The target is a DUF3108 domain-containing protein from Paracoccaceae.

Target sequence: MGRLRIMVLTLLLAAPASAGTDEAVFDLMLRGMRAGTLSFSAEEQDGRYAVNGRLESGGLVGMFKTTRYDVAARGSIQGRTPAAATYSERAARGDDRRETILTWTNGVPAVERSVPQRKRRSYDIEAQEQRGTVDPLSALYAALRDTAPGEECRLSLDIFDGRRLTRVALGEPTPSETGVTCKGEFRRVAGYSKEDLAEKSRFPFVVSFAPTDEGRMRAVRVTADTIYGQATLRRR

Starting minibinder: DLLMELLGTLEKATAKAKAPKVKAVGQELLKPVRALMKKTDLSDPAGKHMVEEAIAIAILNPDMYDQAGFD

Structure prediction before any mutation:
Amino acid sequence: MGRLRIMVLTLLLAAPASAGTDEAVFDLMLRGMRAGTLSFSAEEQDGRYAVNGRLESGGLVGMFKTTRYDVAARGSIQGRTPAAATYSERAARGDDRRETILTWTNGVPAVERSVPQRKRRSYDIEAQEQRGTVDPLSALYAALRDTAPGEECRLSLDIFDGRRLTRVALGEPTPSETGVTCKGEFRRVAGYSKEDLAEKSRFPFVVSFAPTDEGRMRAVRVTADTIYGQATLRRR
Amino acid sequence: DLLMELLGTLEKATAKAKAPKVKAVGQELLKPVRALMKKTDLSDPAGKHMVEEAIAIAILNPDMYDQAGFD
Repeated sequence: MGRLRIMVLTLLLAAPASAGTDEAVFDLMLRGMRAGTLSFSAEEQDGRYAVNGRLESGGLVGMFKTTRYDVAARGSIQGRTPAAATYSERAARGDDRRETILTWTNGVPAVERSVPQRKRRSYDIEAQEQRGTVDPLSALYAALRDTAPGEECRLSLDIFDGRRLTRVALGEPTPSETGVTCKGEFRRVAGYSKEDLAEKSRFPFVVSFAPTDEGRMRAVRVTADTIYGQATLRRR
Repeated sequence: DLLMELLGTLEKATAKAKAPKVKAVGQELLKPVRALMKKTDLSDPAGKHMVEEAIAIAILNPDMYDQAGFD
């Protein structure tokens, strides 16, 4: 008579809410005009993540070559810090195609695939020297995923894309009427020509977070002032 | 007028580009923009908005900024 009750109570206690699923669509805006779309879909389970993303420059007119990046990343994550495992990128510009595949082994990246073959540059960096880096999509996910209150601005990552090294960091949080903002900066570190680094190597931005009904903090906007006007990633 | 500001931005970015490949990209983007303006009724708010979006797409084209290129 009591055996069935024990099974029912066990099942009810075994169904925790998932906190690791994240889907987002952002509009890329210039001066308030939509110029493209950035989206990602992510799953987290047992400290592992899988993310798929798309960046597409698309508009109402079909007169320009469409630019599309389809990206995927896998790794492990603890708190705000990912450890990259695999990264794939398929890029299309009109009929032109490019594919990049990266892997990390014991924190050291390798370029598994890069087609078509890239032109060599004297300033290219060696993948085997880039220990402790993450791929671009893992960095994007870490920066824009829903996060715990108080953790929004705790981000500092070195990013390897297969030939270039950049750094992203967020500064101290600032309370706002709608939540929290983080000043941030991308910085070109290596794999760029001396001319590019001298021209511009630092790219400041601001991330705005707002609370969700579930008590997490959600990235709703990324804003940068450029010489072409205000550029914005605006979450739908 | 936002349309004229956006067009001026693309023209200035093209004119100021130091890398020959970037300047050529800007020049190639201006051609279809100008053609679209000629065939669009700019007194119609929907048509004007479509041209403004096309120019914003052109300004944010990665080839305007990528010296290493898609290559």

Every structure and binding effect described here is computed, not measured.

## Position 60

Binder Leu60 rests against the target's Leu28, Leu30 and Ala35. Do the predictions show the binder improved by Leu60 to Lys?

It appears not; predicted binding worsens greatly, and no reliable complex emerges. A charge is probably costly to bury among these nonpolar side chains. The starting design remains the parent sequence.

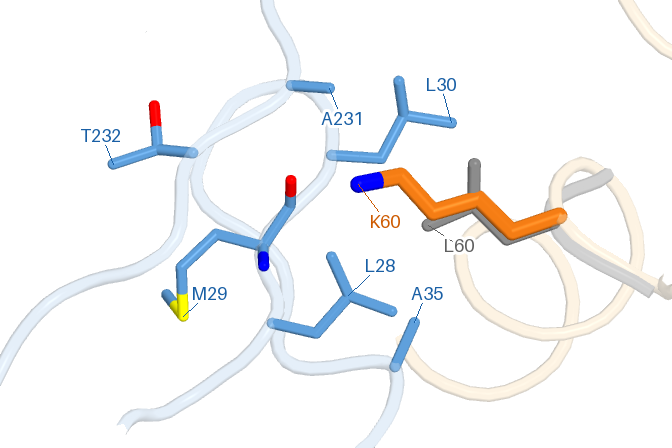
Leu60 to Lys, laid onto the parent's pose near target Leu28, Leu30 and Ala35, with the old side chain grey, the new one orange and target residues blue. Dashes in these pictures mark polar contacts in a single prediction; some don't hold up in repeat predictions, and the text doesn't count them.

## Positions 2, 56 and 59

This candidate combines Leu2 to Tyr, Ala56 to Leu and Ile59 to His. On the target, the old residues touch Arg31 and Met33, Leu30 and Met33, and Leu30 and Tyr228, respectively. Does its modelled binding retain, exceed or fall short of the parent's?

It falls far short, with no dependable placement. Crowding or added polarity near target Leu30 could be responsible, but the edits cannot be separated.

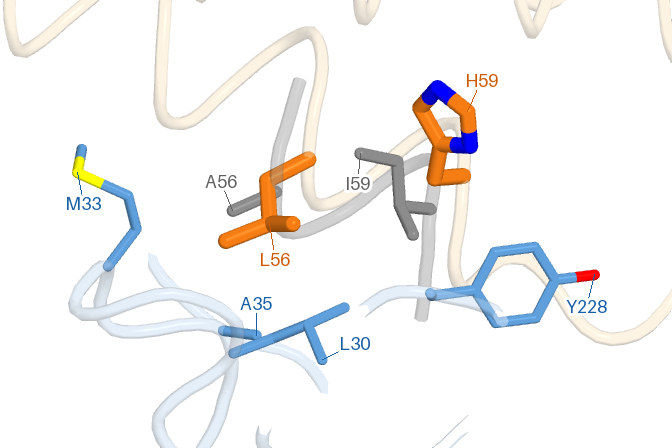
Ala56 to Leu and Ile59 to His beside target Leu30, Met33 and Tyr228.

## Position 56

Binder Ala56 lies against target Leu30 and Met33. Would Ala56 to Ser alone make predicted binding worse or better?

Worse, and the pose becomes uncertain. Serine adds little bulk, so the likely trouble is a hydroxyl on a greasy surface, or its weaker preference for helices.

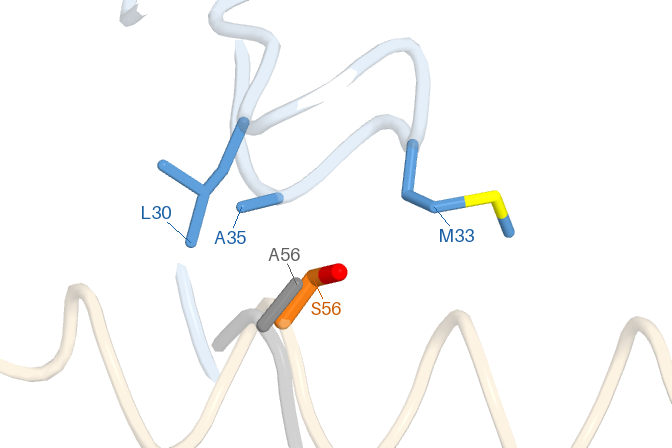
Ala56 to Ser beside target Leu30, Met33 and Ala35.

## Positions 6, 53 and 57

Binder Leu6 touches target Arg31, Glu53 touches Met33, and Ile57 touches Ala35 and Phe64. In the model, do Leu6 to Gln, Glu53 to Arg and Ile57 to Glu together favour binding or disfavour it?

They strongly disfavour it, leaving no credible pose. Two hydrophobic side chains turn polar and a charge reverses; any of these might contribute.

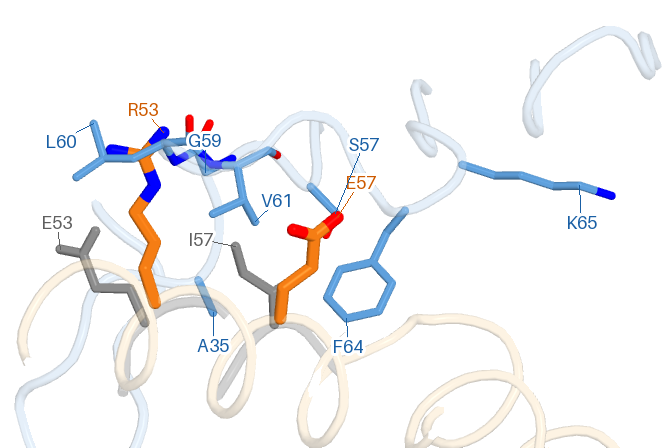
Ile57 to Glu and Glu53 to Arg, laid onto the parent's pose near target Ala35, Val61 and Phe64.

## Position 6

Leu6, on the binder's first helix, leans on target Arg31. After Leu6 to Tyr, is the binder expected to bind more or less avidly?

Much less avidly, it seems, and it cannot be placed with confidence. The rigid ring may fit poorly where leucine meets arginine's aliphatic stem.

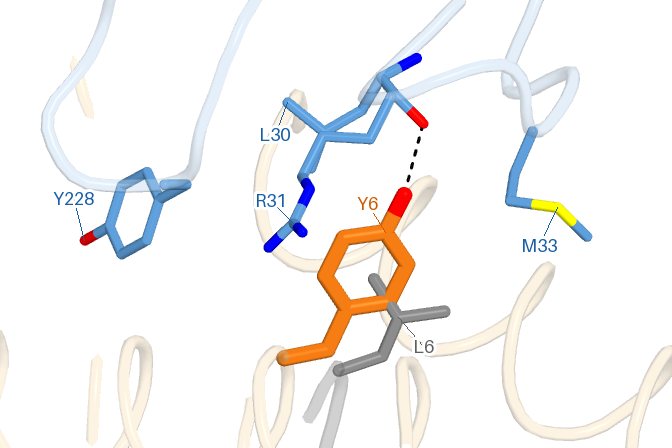
Leu6 to Tyr near target Leu30, Arg31 and Met33.

## Position 5

Binder Glu5 forms a salt bridge with target Arg31. Does Glu5 to Lys give better predicted affinity than the parent sequence has?

No, far poorer affinity is predicted, without a trustworthy pose. The edit presumably turns attraction into repulsion.

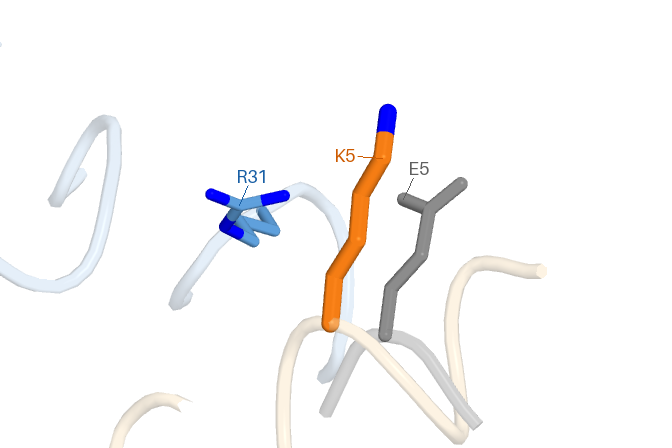
Glu5 to Lys beside target Arg31.

## Positions 2, 13 and 68

Binder Leu2 contacts target Arg31 and Met33, Ala13 contacts Tyr228, and Ala68 grazes Arg163. Is modelled binding improved by Leu2 to Tyr, Ala13 to Leu and Ala68 to Pro?

It appears not; it worsens sharply and the pose is unresolved. Both candidates containing Tyr2 fare badly, but extra bulk at 13 or a helix-breaking proline could also explain this one.

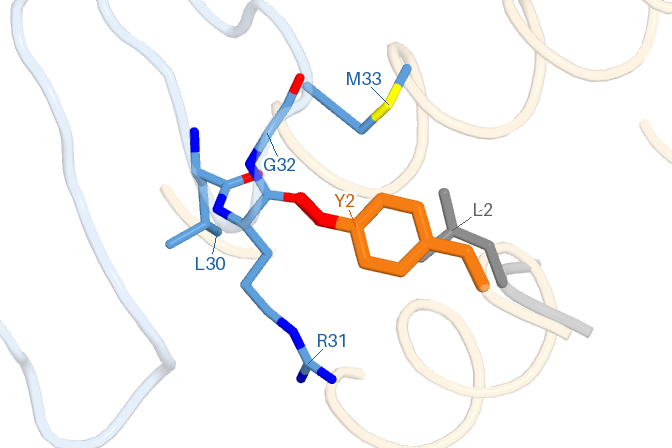
Leu2 to Tyr near target Arg31, Gly32 and Met33.

## Positions 50 and 70

Binder Met50 only brushes the target's Leu60, while Phe70, in the binder's tail, lies against target Ala91, Arg93, Asp96, Arg97 and Arg98. With Met50 to Lys and Phe70 to Trp, does predicted binding retain, exceed or fall short of the parent's?

It far exceeds it, and this candidate becomes the parent sequence. Lys50 makes no lasting contact. Trp70 keeps the old contacts, adds target Ala92 and forms backbone hydrogen bonds with Arg98 and Arg118. Binder Pro62 and Asp66 also engage target Arg93, and binder Ala68 bonds to Arg121. A better anchored tail may help, though neither edit can claim the gain alone.

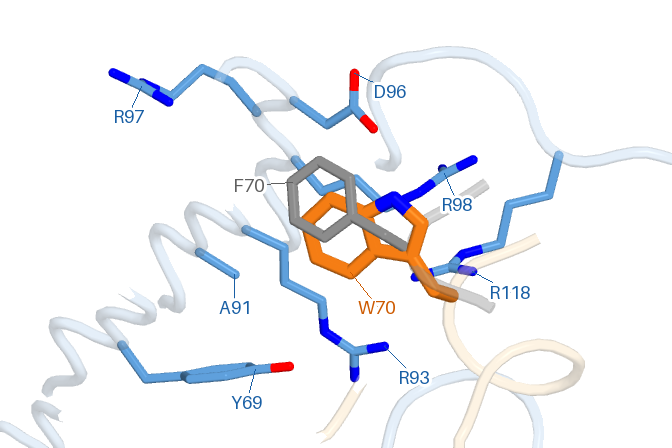
Phe70 to Trp among target Ala91, Arg93, Asp96, Arg97, Arg98 and Arg118.

## Positions 9, 63 and 70

Binder Thr9 touches target Tyr228, Asp63 pairs with Arg93, and Trp70 holds the contacts just described. Would Thr9 to Ile, Asp63 to His and Trp70 to Phe make modelled binding worse or better?

Better, so all three carry forward, and the pose shifts. Ile9 still meets target Tyr228, plausibly a good partner for a nonpolar side chain, and His63 skims it. Phe70 gives up Arg93 and both backbone bonds, but binder Val25 and Glu28 now engage that arginine. Binder Ala56 and Leu60 leave target Leu30. The credit is unassigned, but tryptophan appears dispensable here.

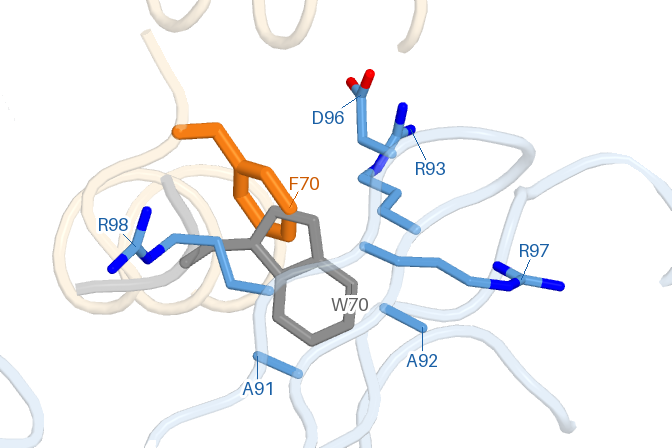
Trp70 to Phe, with the old binder laid onto the new pose, near target Ala91, Asp96, Arg97 and Arg98.

## Positions 57, 60 and 67

Binder Ile57 touches target Ala35 and Phe64; Leu60 touches Leu28, Ala35 and Ser57; and Gln67 hydrogen-bonds to Arg163 and Arg164. Are Ile57 to Tyr, Leu60 to Pro and Gln67 to Asp predicted to favour binding or disfavour it?

Neither, it seems, so the parent stays. Tyr57 leaves Phe64 but hydrogen-bonds to target Arg34 and Ser57, Pro60 keeps Leu28 and Ala35, and Asp67 forms a salt bridge with Arg164. Gains and losses may cancel. Unlike lysine, proline keeps position 60 nonpolar.

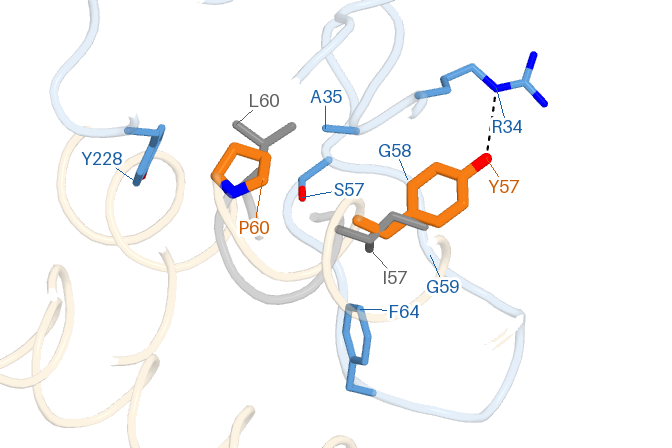
Ile57 to Tyr and Leu60 to Pro near target Arg34, Ala35, Ser57 and Phe64.

## Positions 53 and 68

Binder Glu53 touches target Met33, while Ala68 sits against Tyr69 and forms backbone bonds with it and Arg98. After Glu53 to Asp and Ala68 to Phe, is binding expected to be more or less avid?

Less avid, it seems. Asp53 trades Met33 for a bond to target Arg34's backbone. Phe68 reaches Ala91 and bonds to Arg118 but loses both earlier backbone bonds. Binder His49 also leaves Met33, and Gln67 loses a bond to Arg164. The ring may displace the binder's end, though the shorter acid could matter too.

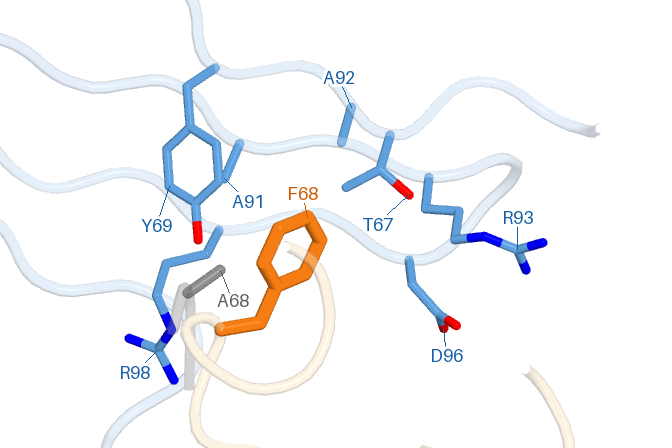
Ala68 to Phe near target Tyr69, Ala91 and Arg98.

## Position 57

Binder Ile57 nestles against target Ala35 and Phe64. Does Ile57 to Asn give better predicted affinity than the parent has?

No, the predicted affinity is much poorer, and no convincing pose remains. This single edit suggests that a small polar side chain cannot replace the hydrophobic packing here.

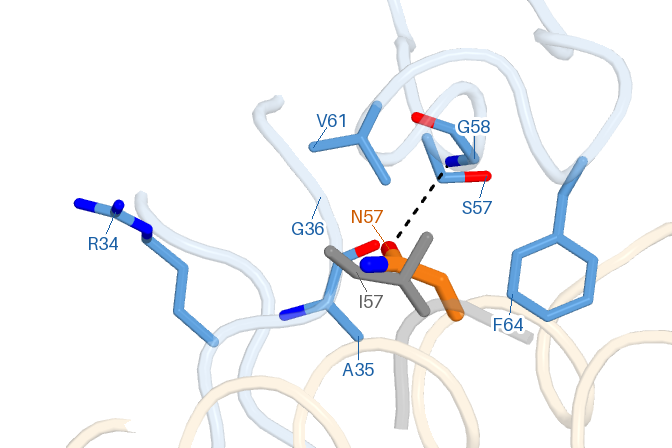
Ile57 to Asn near target Ala35, Val61 and Phe64.

## Positions 36, 49 and 57

Binder Leu36 grazes target Met63, His49 touches Met33, and Ile57 touches Ala35 and Phe64. Is modelled binding improved by Leu36 to Ala, His49 to Glu and Ile57 to Ser?

It appears not; it worsens greatly. Ala36 meets Met63 and Phe64, but Glu49 has no stable partner. Ser57 loses Phe64 while hydrogen-bonding to target Ala35, Ser57 and Gly58. As with asparagine, polarity seems a poor substitute for packing, although the other edits may share the blame.

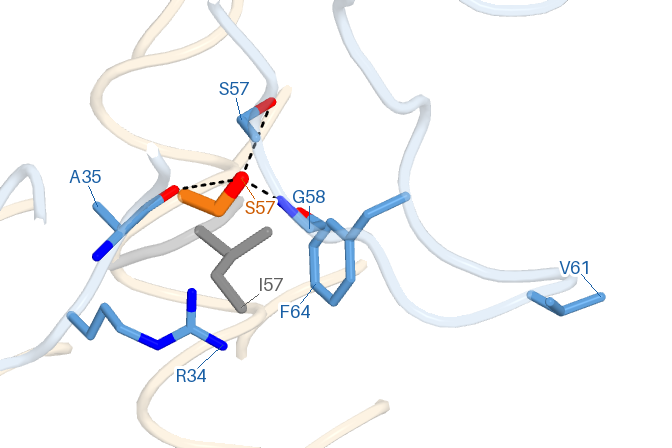
Ile57 to Ser near target Ala35, Ser57, Gly58 and Phe64.

## Position 32

Pro32, in the binder's second helix, touches target Met63 and Phe64. Does Pro32 to Ala retain, exceed or fall short of the parent's predicted binding?

It exceeds it and joins the parent sequence. Ala32 keeps only Phe64, and binder Val33 loses its contact with that ring, so contacts do not explain the gain. Alanine may steady the helix by restoring a backbone hydrogen bond that proline cannot make.

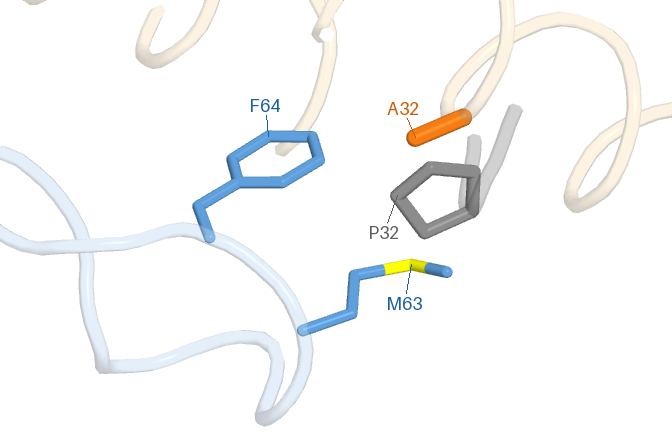
Pro32 to Ala beside target Met63 and Phe64.

## Positions 16 and 18

Binder Lys16 forms a salt bridge with target Glu199, and Lys18 lightly touches Glu195. Would Lys16 to Asn and Lys18 to Asn make computed binding worse or better?

Neither, and the parent is kept. Neither asparagine holds a contact, and binder Ala56 slips off target Met33. The lysines' charge pairs are probably exposed to water and contribute little.

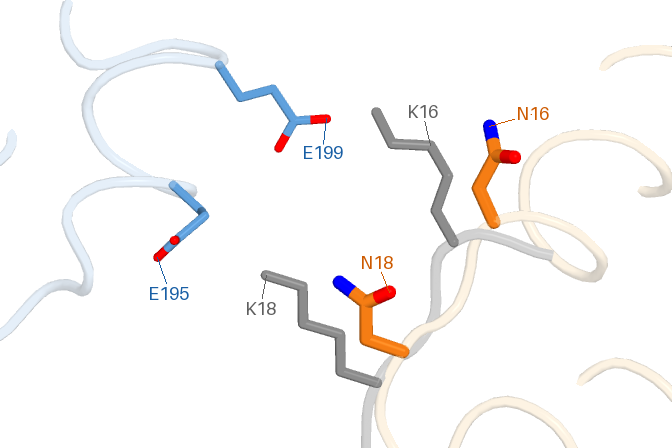
Lys16 to Asn and Lys18 to Asn near target Glu195 and Glu199.

## Positions 57 and 64

Binder Ile57 contacts target Ala35 and Phe64, and Met64 lies across Leu55, Glu56, Thr67 and Tyr69. In the model, do Ile57 to Met and Met64 to Ile favour binding or disfavour it?

Neither, it seems; the parent stands. Met57 keeps both contacts and adds target Ser57, Gly58 and Leu60. Ile64 stops packing against Tyr69 but keeps its backbone bond to it. Both positions remain hydrophobic, which probably explains the tolerance.

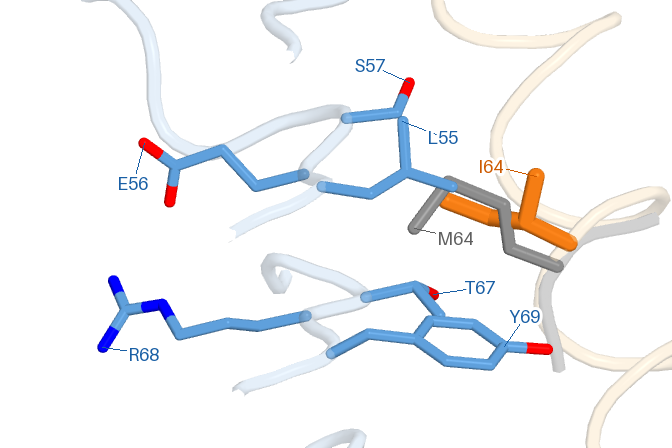
Met64 to Ile near target Leu55, Glu56, Thr67 and Tyr69.

## Positions 53 and 66

Binder Glu53 now rests on target Arg34, and Asp66 just reaches Arg163. After Glu53 to Tyr and Asp66 to Met, is the binder predicted to bind more or less avidly?

Far less avidly, it seems. Both new side chains touch the target only lightly. Binder Val25 and Glu28 lose target Arg93, and Lys16 loses its salt bridge. Removing two acids beside an arginine-rich surface may weaken attraction, though neither edit is tested alone.

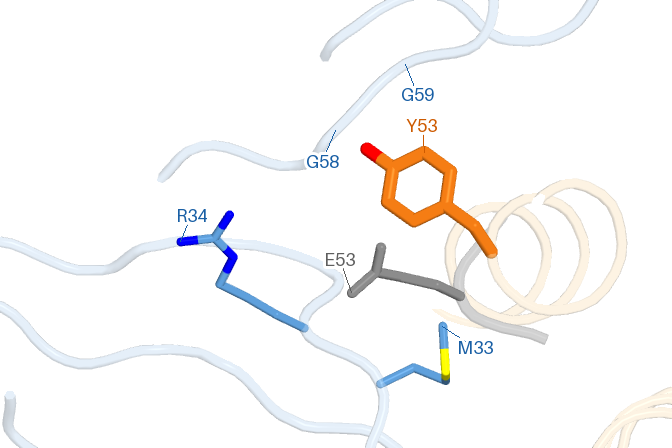
Glu53 to Tyr near target Met33, Arg34, Gly58 and Gly59.

## What the predictions favour

The best design carries Thr9 to Ile, Pro32 to Ala, Met50 to Lys and Asp63 to His, with Phe70 restored. Its predicted binding far exceeds the starting design's, and its modelled interface is confident.

Final sequence: DLLMELLGILEKATAKAKAPKVKAVGQELLKAVRALMKKTDLSDPAGKHKVEEAIAIAILNPHMYDQAGFD

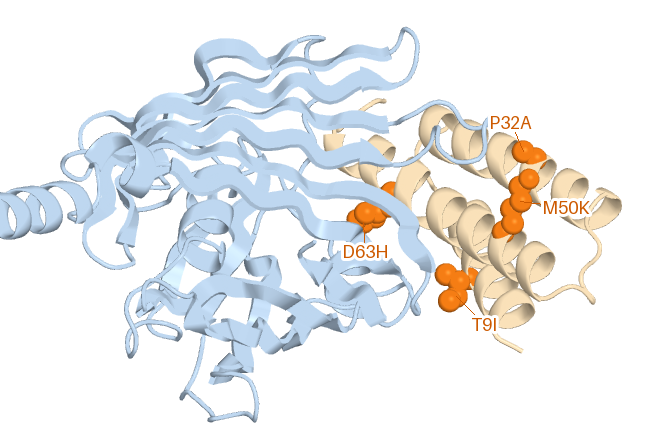
The final complex, with the target pale blue, the binder pale orange and side chains that differ from the start as orange spheres.

The predictions favour a nonpolar face on the binder's third helix: alanine at 56 against target Met33, a sizeable hydrophobic residue at 57 against Ala35 and Phe64, and leucine at 60 against Leu28. Binder Ile59 and Met64 extend this face, while Ile9 and His63 meet target Tyr228. In the second helix, alanine is preferred to proline at 32.

Around that core, the models favour acids near the target's arginines, most clearly binder Glu5 at Arg31 and more tentatively Glu28 at Arg93 and Glu53 at Arg34. An aromatic residue at 70 lies against target Ala91 and Asp96 to Arg98, while the binder's lysines at 16 and 18 look optional.

They disfavour small polar residues at 56 and 57, lysine at 5 or 60, and tyrosine at 6. Extra hydrogen bonds do not appear to make up for lost hydrophobic packing.